# Substitutions in a nanobody designed against TauB

The target, taurine import ATP-binding protein TauB: MSGLSIENISMRFDLPNGSSVQALKNVSLHLKEGELMSVLGPSGCGKTTLLNIVAGFLAPTEGHIAMNGHKVHGPNAERGMVFQQGALFEWMNVRDNVSFGPRMKGQRASQYGSHVDHLLDVTGLGDFKDKAIYELSGGMQQRVALARCLANDPDVILMDEPLGALDALTREKMQGLVLKLWKETGKTIILITHSVEEALLLGERLLVMAPRPGRIHKEYRLPYADMGVNADLREVKKSEGYSQTREEILSMIWDMEEEIMGRTEAAQ

The starting binder, a nanobody (VHH): QLQLVESGGGLVQAGGSLRLSCTASGSAYGMGWFRQGPGKEREFVAYISVEYGHTYYADSVKGRFTISRDNAKNTLYLQMNSLKSEDTAVYYCAADLLGGGYFQVWGKGTRVTVSS

In silico complex, binder last:
């Protein structure tokens, strides 16, 4: 089966006091090559744990990850990550950050140079390739992080709240860039966010997770990511059904958070 | 899970040398040394790719420090020569598991003190 399969993943953490927490319970889902999925849920729903298992940083207690029908183990460059705070090398300029993966694989400039130059151009970094990271705005730094991830040529990209630290105007521009890069590169993308609006706009599939234990609560198939590739996101938000879906999901998240607070108060 | 254990820290006089070690329980795409001096933020020191041996150094340590590794022992080294008081820090080993500069695994650190 082509694409990424998450198969019956469960994860339990043993606490210092001898008890345990079931962070994930029986999570299964499949992404075809080139799909864009957003993941939403309240704190403690297991989003980051799931992402770390897919990345190979954490071995699940049960189940496995498969790519193109084959089980995968541990970290591998076929899966890349983009973090909220860019994990950029501040001692390297923009070009050196973006080309880092290829260079560490032993590739020479003749092998990676045109691809890196292309990624710099499409992310709007062409005039900034010799700049130090500290000379860039937060939005430009995230463009570097995206380009660096793509330059290493992963099959799957994992984004952990990639735009959460940006101001509203910059975030909107970056959301458009994510959609453009998704369509242009055909990469499979899983994006975690706490923003309902971002989850609606940056996911052709939206997964809502519930906590305690972390599990899939509901899944949506949405038209907004495809619409946003070719249109202003402001116009996409005016689409029929957008506000209704947004309110449904907000209410769902609110109910989950209320239940968590009620359990915590009752336990005291 | 990959674990990293540093050793080799200690007290040394300025101008002296010291060799740090980091034993890894598994493999990574690349490994690095970072340091955090008193009242300072953690800063990059050196990096080596495991398969190809390509290295990078912070400007402050170029020519004085050498990063290397022993594949048979799965051990990373930092040879520190011509030490200065400014090199006083806790030194951390870190692993870049995916080859994109994502340092997800860190050791607990080993203390280096350079006396004048």
């Amino acid at each position: 089966m082509s694409g990424l399969s998450i198969e019956n993943i469960s994860m339990r953490f043993d606490l210092p006091n001898g008890s345990s927490v079931q962070a994930l319970k029986n999570v299964s889902l499949h992404l075809k090559e080139g799909e864009l999925m957003s993941v939403l849920g309240p704190s403690g729903c297991g989003k980051t744990t799931l992402l770390n298992i897919v990345a190979g940083f954490l071995a699940p207690t049960e189940g496995h990850i498969a790519m193109n029908g084959h089980k995968v183990h541990g970290p591998n460059a076929e899966r890349g990550m983009v973090f909220q705070q860019g994990a950029l090398f501040e001692w390297m300029n923009v070009r050196d950050n973006v080309s880092f993966g290829p260079r560490m694989k032993g590739q020479r400039a003749s092998q990676y140079g045109s691809h890196v130059d292309h990624l710099l151009d499409v992310t709007g970094l062409g005039d900034f390739k010799d700049k130090a990271i500290y000379e860039l705005s937060g939005g430009m730094q995230q463009r570097v992080a995206l380009a660096r991830c793509l330059a290493n040529d992963p099959d799957v990209i994992l984004m952990d709240e990639p735009l959460g630290a940006l101001d509203a105007l910059t975030r909107e521009k970056m959301q458009g860039l994510v959609l453009k890069l998704w369509k242009e590169t055909g990469k499979t993308i899983i994006l975690i966010t706490h923003s309902v609006e971002e989850a609606l706009l940056l996911g052709e599939r939206l997964l809502v997770m519930a906590p305690r234990p972390g599990r899939i609560h509901k899944e949506y198939r949405l038209p907004y990511a495809d619409m946003g590739v070719n249109a202003d996101l402001r116009e996409v938000k005016k689409s029929e059904g957008y506000s209704q879906t947004r309110e449904e999901i907000l209410s769902m998240i609110w109910d989950m958070e209320e239940e968590i607070m009620g359990r915590t108060e009752a336990a005291q | 899970q990959l674990q990293l254990v540093e050793s080799g820290g200690g007290l040394v006089q300025a101008g002296g040398s010291l060799r740090l070690s980091c034993t890894a329980s598994g493999s990574a795409y690349g490994m690095g040394w970072f340091r955090q001096g008193p009242g300072k933020e953690r800063e990059f020191v050196a990096y080596i790719s495991v398969e190809y041996g390509h290295t990078y150094y912070a400007d402050s340590v170029k020519g004085r420090f050498t990063i290397s590794r022993d594949n048979a022992k799965n051990t990373l080294y930092l040879q520190m020569n011509s030490l200065k008081s400014e090199d006083t820090a806790v030194y951390y080993c870190a692993a870049d598991l995916l080859g994109g500069g994502y340092f997800q695994v860190w050791g607990k650190g080993t203390r280096v003190t350079v006396s004048s």

The site on TauB combines nonpolar residues, including Phe57, Pro75, Phe83, Phe89, Trp91 and Met104, with the positively charged Lys105 and Arg148. Residues are numbered sequentially along each chain, not by an antibody convention. The structures and binding changes described here are all computed, not measured. Each mutant is compared with the parent, meaning the best design up to that point.

## 1. Binder position 101

If the binder had tryptophan in place of Gly101, would binding to the target suffer?

Prediction: Yes, binding would suffer badly. Gly101 lies at the edge of contact with the target's Ala87, Phe89, Phe100 and Arg148, whereas the mutant cannot be placed on TauB with any confidence. The large indole ring may not fit, or the loop may need glycine's flexibility. The parent keeps Gly101.

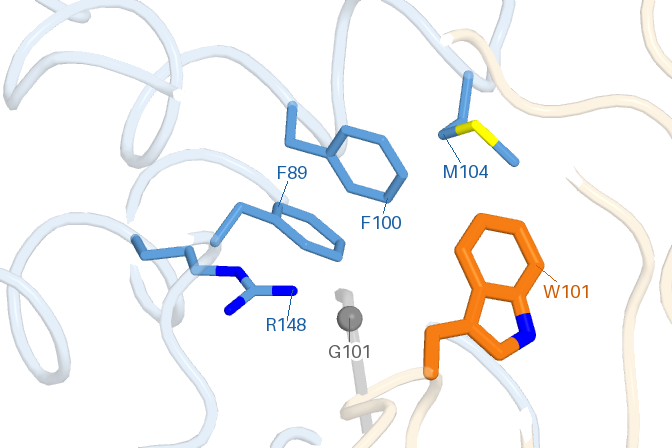
Tryptophan (orange) in place of Gly101 (gray), with the target's Phe89, Phe100, Met104 and Arg148 (blue). These views use one predicted model apiece and draw its polar contacts as dashes; the text counts only contacts that most of the models share.

## 2. Binder position 99

Does arginine in place of Gly99 improve or worsen binding to the target?

Prediction: It worsens it. Gly99 only grazes the target's Asn152, and with arginine there, no reliable bound arrangement emerges. A long, charged side chain may be hard to accommodate in this part of the loop, though there are no new contacts from which to judge. The substitution is dropped.

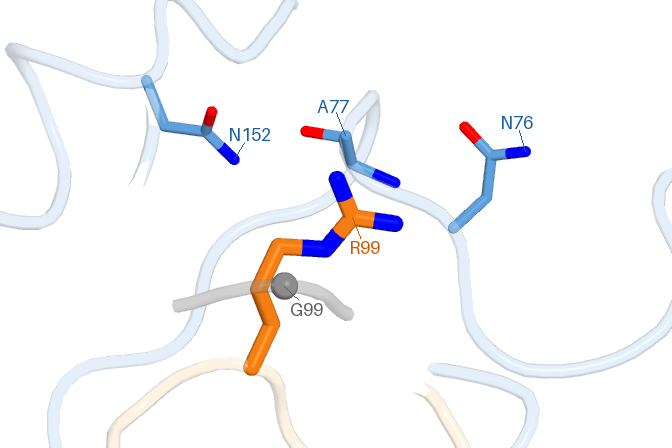
Arginine in place of Gly99, with the target's Asn76, Ala77 and Asn152.

## 3. Binder position 29

Should isoleucine in place of Tyr29 be considered a gain-of-binding substitution?

Prediction: Yes, it gains binding. Tyr29 rests against the target's Lys105, while the smaller isoleucine gives up that contact and just brushes the target's Asn76 and Ala77. Elsewhere, the backbone of the binder's Gly99 gains a hydrogen bond to the target's Asn152. Since isoleucine touches so little, the benefit may be indirect, with removal of the tyrosine letting the binding loops settle differently. This mutant becomes the parent.

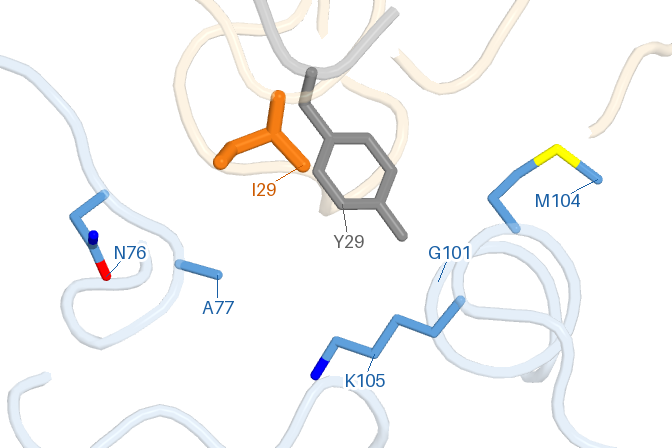
Isoleucine in place of Tyr29, with the target's Asn76, Ala77, Met104 and Lys105.

## 4. Binder position 100

Is glutamate in place of Gly100 harmful or helpful?

Prediction: Neither, apparently. Glutamate preserves glycine's backbone hydrogen bond to the target's Arg148. It also lies against the target's Gly80 and Met81 and hydrogen-bonds to the backbone of the latter. The binder's Tyr56 gains contact with the target's Met104, while the binder's Leu98 leaves the target's Asn76. The cost of taking a charged group out of water may cancel the gains. Gly100 stays.

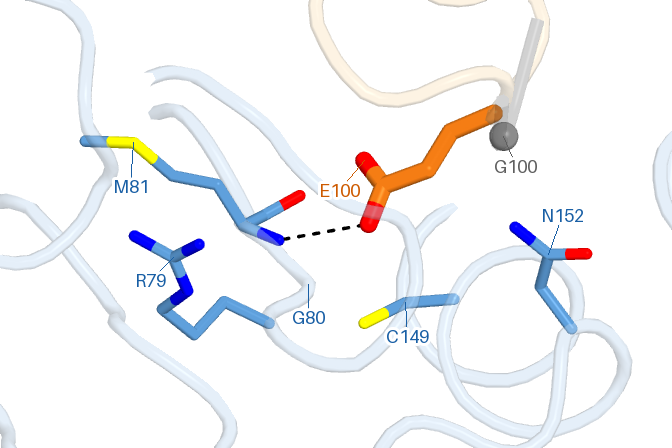
Glutamate in place of Gly100, with the target's Arg79, Gly80, Met81 and Asn152.

## 5. Binder position 99

For binding to the target, is glutamate in place of Gly99 an upgrade or a downgrade?

Prediction: A severe downgrade. In the parent, the Gly99 backbone hydrogen-bonds to the target's Asn152, but the mutant finds no convincing position on TauB. Side chains of both charges have now fared poorly here, which suggests a need for glycine's small size or backbone freedom. The parent is unchanged.

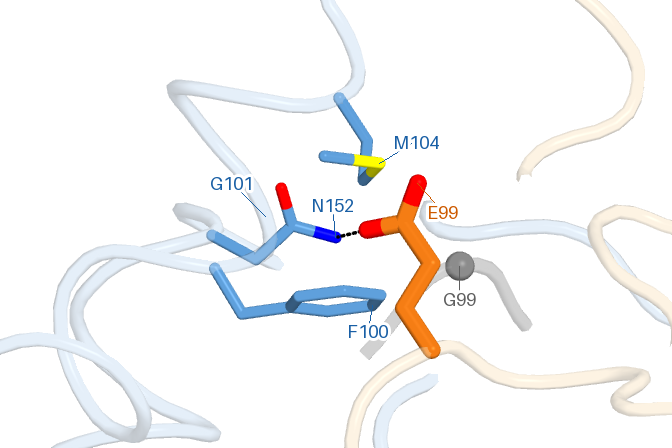
Glutamate in place of Gly99, with the target's Phe100, Gly101, Met104 and Asn152.

## 6. Binder position 54

With tryptophan in place of His54, would binding to the target suffer?

Prediction: Yes, it would. His54 sits against the target's Gly106, and tryptophan keeps that contact while also reaching the target's Met104. However, the binder's Leu98 loses touch with the target's Asn76 and Arg79. The larger ring might shift the binder unfavorably, but the contacts do not settle the cause. His54 is retained.

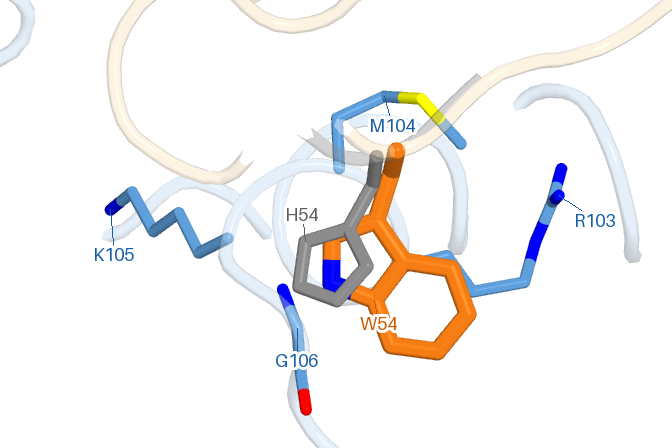
Tryptophan in place of His54, with the target's Arg103, Met104, Lys105 and Gly106.

## 7. Binder position 100

Can you tell me whether aspartate in place of Gly100 improves or worsens binding?

Prediction: It worsens it. The backbone hydrogen bond from Gly100 to the target's Arg148 disappears, and aspartate makes only glancing contact with the target's Met81, Phe100, Arg148 and Asn152. One carbon shorter than the tolerated glutamate, it plausibly brings the same charge into the interface without the reach to form a compensating hydrogen bond. The parent keeps glycine.

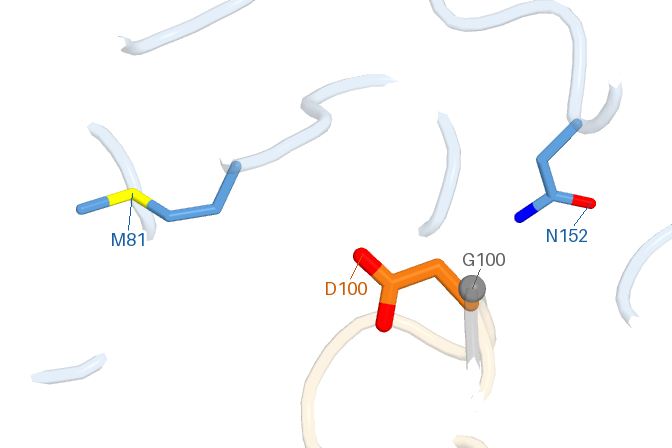
Aspartate in place of Gly100, with the target's Met81 and Asn152.

## 8. Binder position 52

Does tryptophan in place of Tyr52 count as a gain-of-binding substitution?

Prediction: No, binding is about the same. Either ring lies against the target's Lys105, whose long hydrocarbon stem and positive tip both suit an aromatic neighbor, so the larger ring seems to add little. The binder's Leu98 again loses the target's Asn76 and Arg79, this time without an evident penalty. Tyr52 stays.

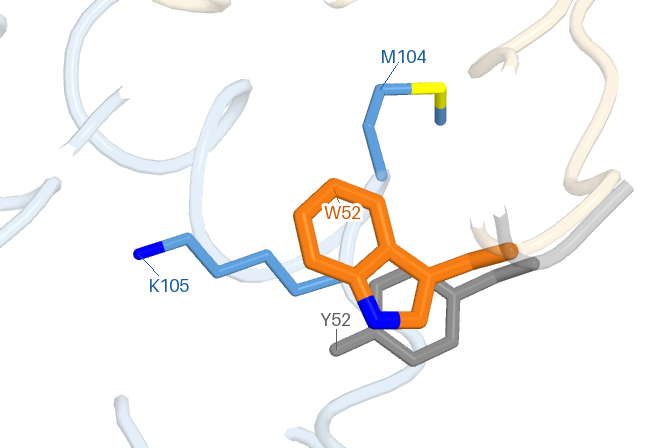
Tryptophan in place of Tyr52, with the target's Met104 and Lys105.

## 9. Binder position 97

Is tyrosine in place of Leu97 harmful or helpful?

Prediction: Apparently neither. Leucine covers the target's Phe57 and Pro75. Tyrosine holds both, extends to the target's Gly56 and Gly74, and hydrogen-bonds to the backbone of that Gly56. Meanwhile, the binder's Ile29 picks up the target's Pro75, and the binder's Leu98 loses the target's Pro75 and Asn76. This looks like a redistribution of contacts over one patch, and it is not carried forward.

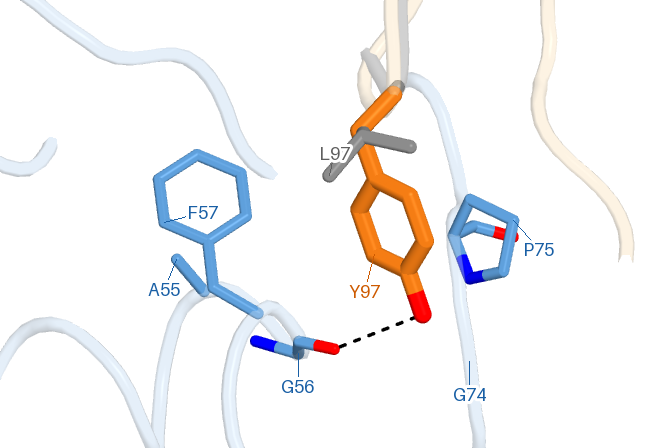
Tyrosine in place of Leu97, with the target's Gly56, Phe57, Gly74 and Pro75.

## 10. Binder position 103

Is the mutant with leucine in place of Phe103 an upgrade or a downgrade for binding?

Prediction: Neither; a sideways move. Both side chains nestle against the target's Phe89, so a nonpolar group seems sufficient even without a ring. The binder's Leu98 parts from the target's Asn76 and Arg79, and the binder's Gly99 loses its hydrogen bond to the target's Asn152, with little net effect. The parent keeps Phe103.

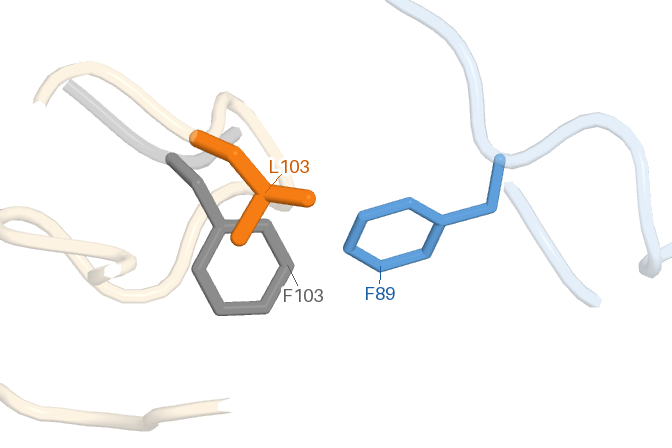
Leucine in place of Phe103, with the target's Phe89.

## 11. Binder position 101

If methionine were put in place of Gly101, would binding suffer?

Prediction: Yes, binding would suffer. In the current parent, the Gly101 backbone hydrogen-bonds to the target's Arg148. Methionine trades that bond for nonpolar contact with the target's Phe89 and Phe100. The binder also loses the hydrogen bond from its Gly99 to the target's Asn152, and the contact between its Leu98 and the target's Asn76. As with tryptophan, added bulk may disturb the loop's shape. Gly101 stays.

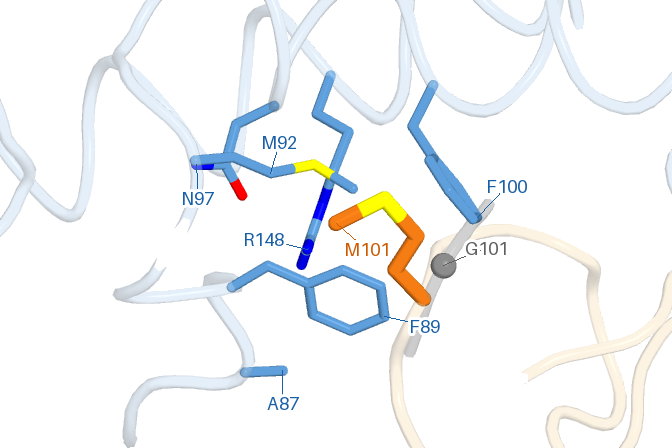
Methionine in place of Gly101, with the target's Ala87, Phe89, Phe100 and Arg148.

## 12. Binder position 27

Does glycine in place of Ser27 improve or worsen binding?

Prediction: Neither; it looks neutral. Serine and glycine alike only skim the target's Pro75, so the serine hydroxyl probably contributes little to the interface. The binder's Leu98 slips away from the target's Asn76 at no apparent cost. Ser27 is retained.

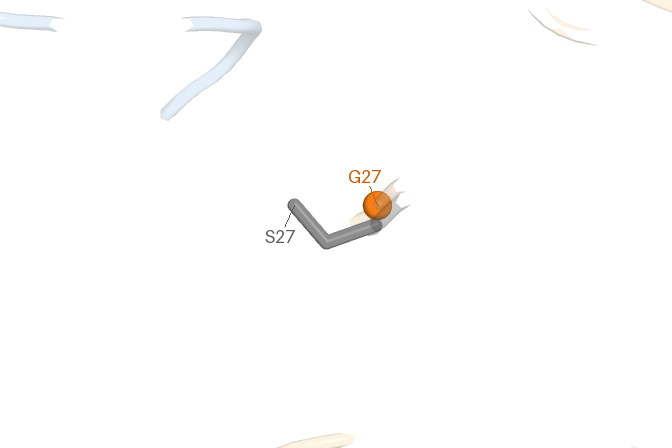
Glycine in place of Ser27, with no target residue near enough to be shown.

## 13. Binder position 56

Should the mutant with glycine in place of Tyr56 be considered a gain of binding?

Prediction: No, it loses binding. The tyrosine ring leans on the target's Met92, a commonly favorable pairing of an aromatic ring with a sulfur-containing side chain. Glycine makes no lasting contact with TauB, and the binder's Leu98 also loses the target's Arg79. The missing ring surface is the likeliest explanation. The parent keeps Tyr56.

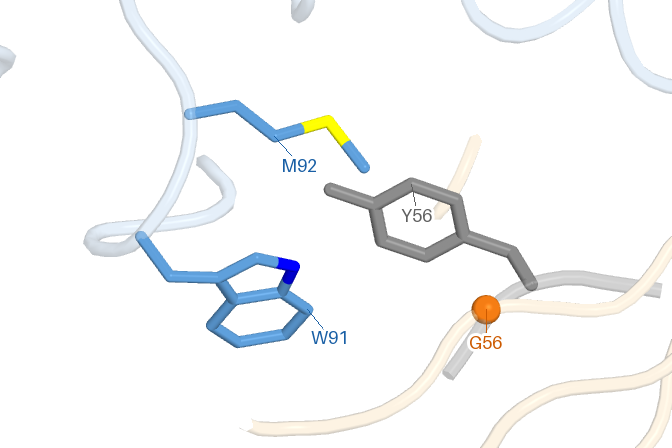
Glycine in place of Tyr56, with the target's Trp91 and Met92.

## 14. Binder position 102

Is aspartate in place of Tyr102 harmful or helpful?

Prediction: Neither, it seems. Tyrosine presses against the target's Phe83 and Ala87. Aspartate still touches Phe83, hydrogen-bonds to the Ala87 backbone and forms a salt bridge with the target's Arg148, while the binder's Leu98 loses the target's Asn76. The new polar bonds may only repay the lost ring and the cost of stripping water from a charge. Tyr102 stays.

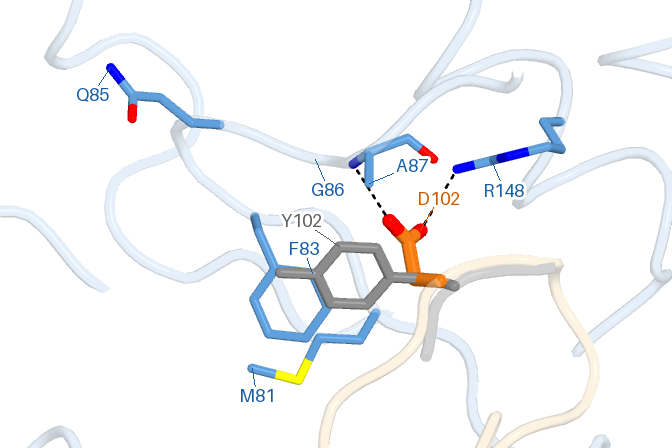
Aspartate in place of Tyr102, with the target's Phe83, Ala87 and Arg148.

## 15. Binder position 98

For binding to TauB, is tyrosine in place of Leu98 an upgrade or a downgrade?

Prediction: A downgrade. Leu98 fits among the target's Phe57, Pro75, Asn76, Arg79 and Gly80, and its backbone hydrogen-bonds to the target's Asn152. Tyrosine retains only Pro75 from that set and meets the target's Ala55 and Met81 instead. The longer, flat side chain probably cannot sit as branched leucine does, which may pull the backbone away from its partner. The substitution is dropped.

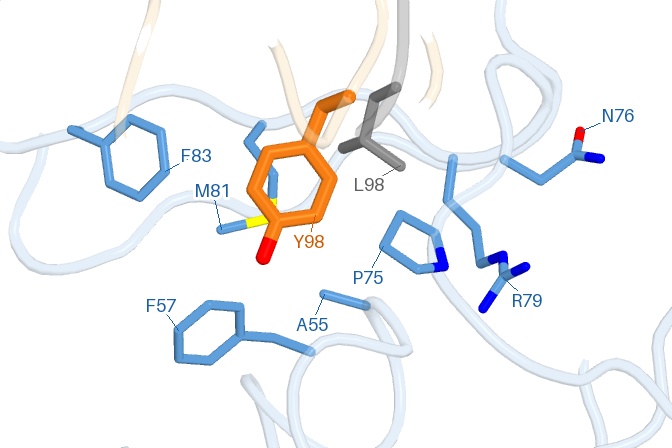
Tyrosine in place of Leu98, with the target's Ala55, Phe57, Pro75, Asn76, Arg79 and Met81.

## 16. Binder position 29

If the binder had phenylalanine in place of Ile29, would binding to the target suffer?

Prediction: No, binding would improve. Isoleucine scarcely reaches the target's Asn76 and Ala77, whereas phenylalanine settles against the target's Met104 and Lys105, although the binder's Leu98 loses the target's Arg79. Both residues outdo the original tyrosine, which suggests that this position prefers a wholly nonpolar side chain, and that a ring helps when it carries no hydroxyl. Phe29 is carried forward.

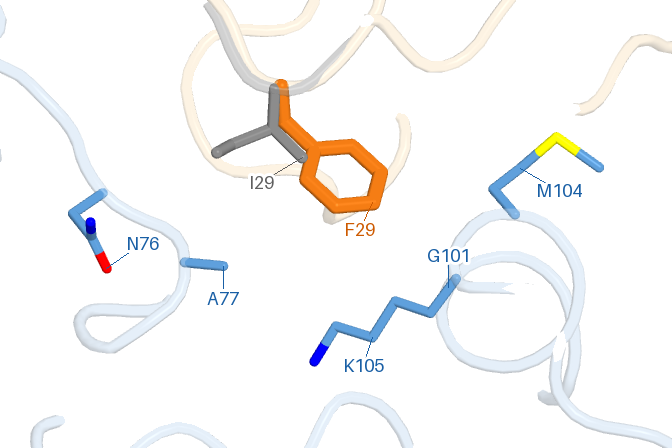
Phenylalanine in place of Ile29, with the target's Asn76, Ala77, Met104 and Lys105.

## The resulting design

The best design overall: QLQLVESGGGLVQAGGSLRLSCTASGSAFGMGWFRQGPGKEREFVAYISVEYGHTYYADSVKGRFTISRDNAKNTLYLQMNSLKSEDTAVYYCAADLLGGGYFQVWGKGTRVTVSS

It differs from the start only by phenylalanine in place of Tyr29, reached by way of isoleucine. It is predicted to bind far better than the starting nanobody, with moderate confidence in the modelled interface.

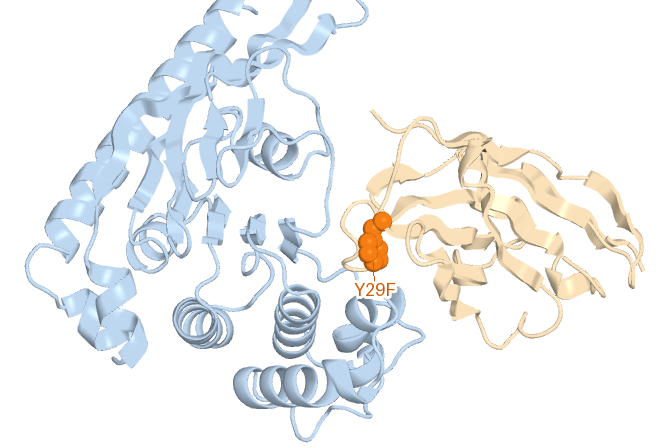
The whole final complex, with TauB in pale blue, the binder in pale orange and the binder's Phe29 side chain as orange spheres.

## What does TauB want from a binder?

The predictions favor a largely nonpolar, aromatic binding face. The binder's Phe29, Tyr47, Ser49, Tyr52 and His54 gather around the target's Met104 and Lys105, and phenylalanine is the preferred residue of those tried at position 29. The binder's Phe34 and Phe44, neither of them varied, meet the target's Trp91, while the binder's Tyr56 supplies a ring for the target's Trp91 and Met92.

In the binder's long loop, the predictions favor leucine at 98, beside the target's Phe57 and Pro75, followed by glycines at 99 to 101, a stretch whose backbone hydrogen-bonds to the target's Asn152 and Arg148. Some binder positions allow alternatives without a predicted gain: glycine at 27, tryptophan at 52, tyrosine at 97, glutamate at 100, aspartate at 102 and leucine at 103.

The changes to avoid, by these predictions, are long charged side chains at binder position 99, bulky ones at 101, aspartate at 100, tyrosine at 98, tryptophan at 54 and removal of the side chain at 56.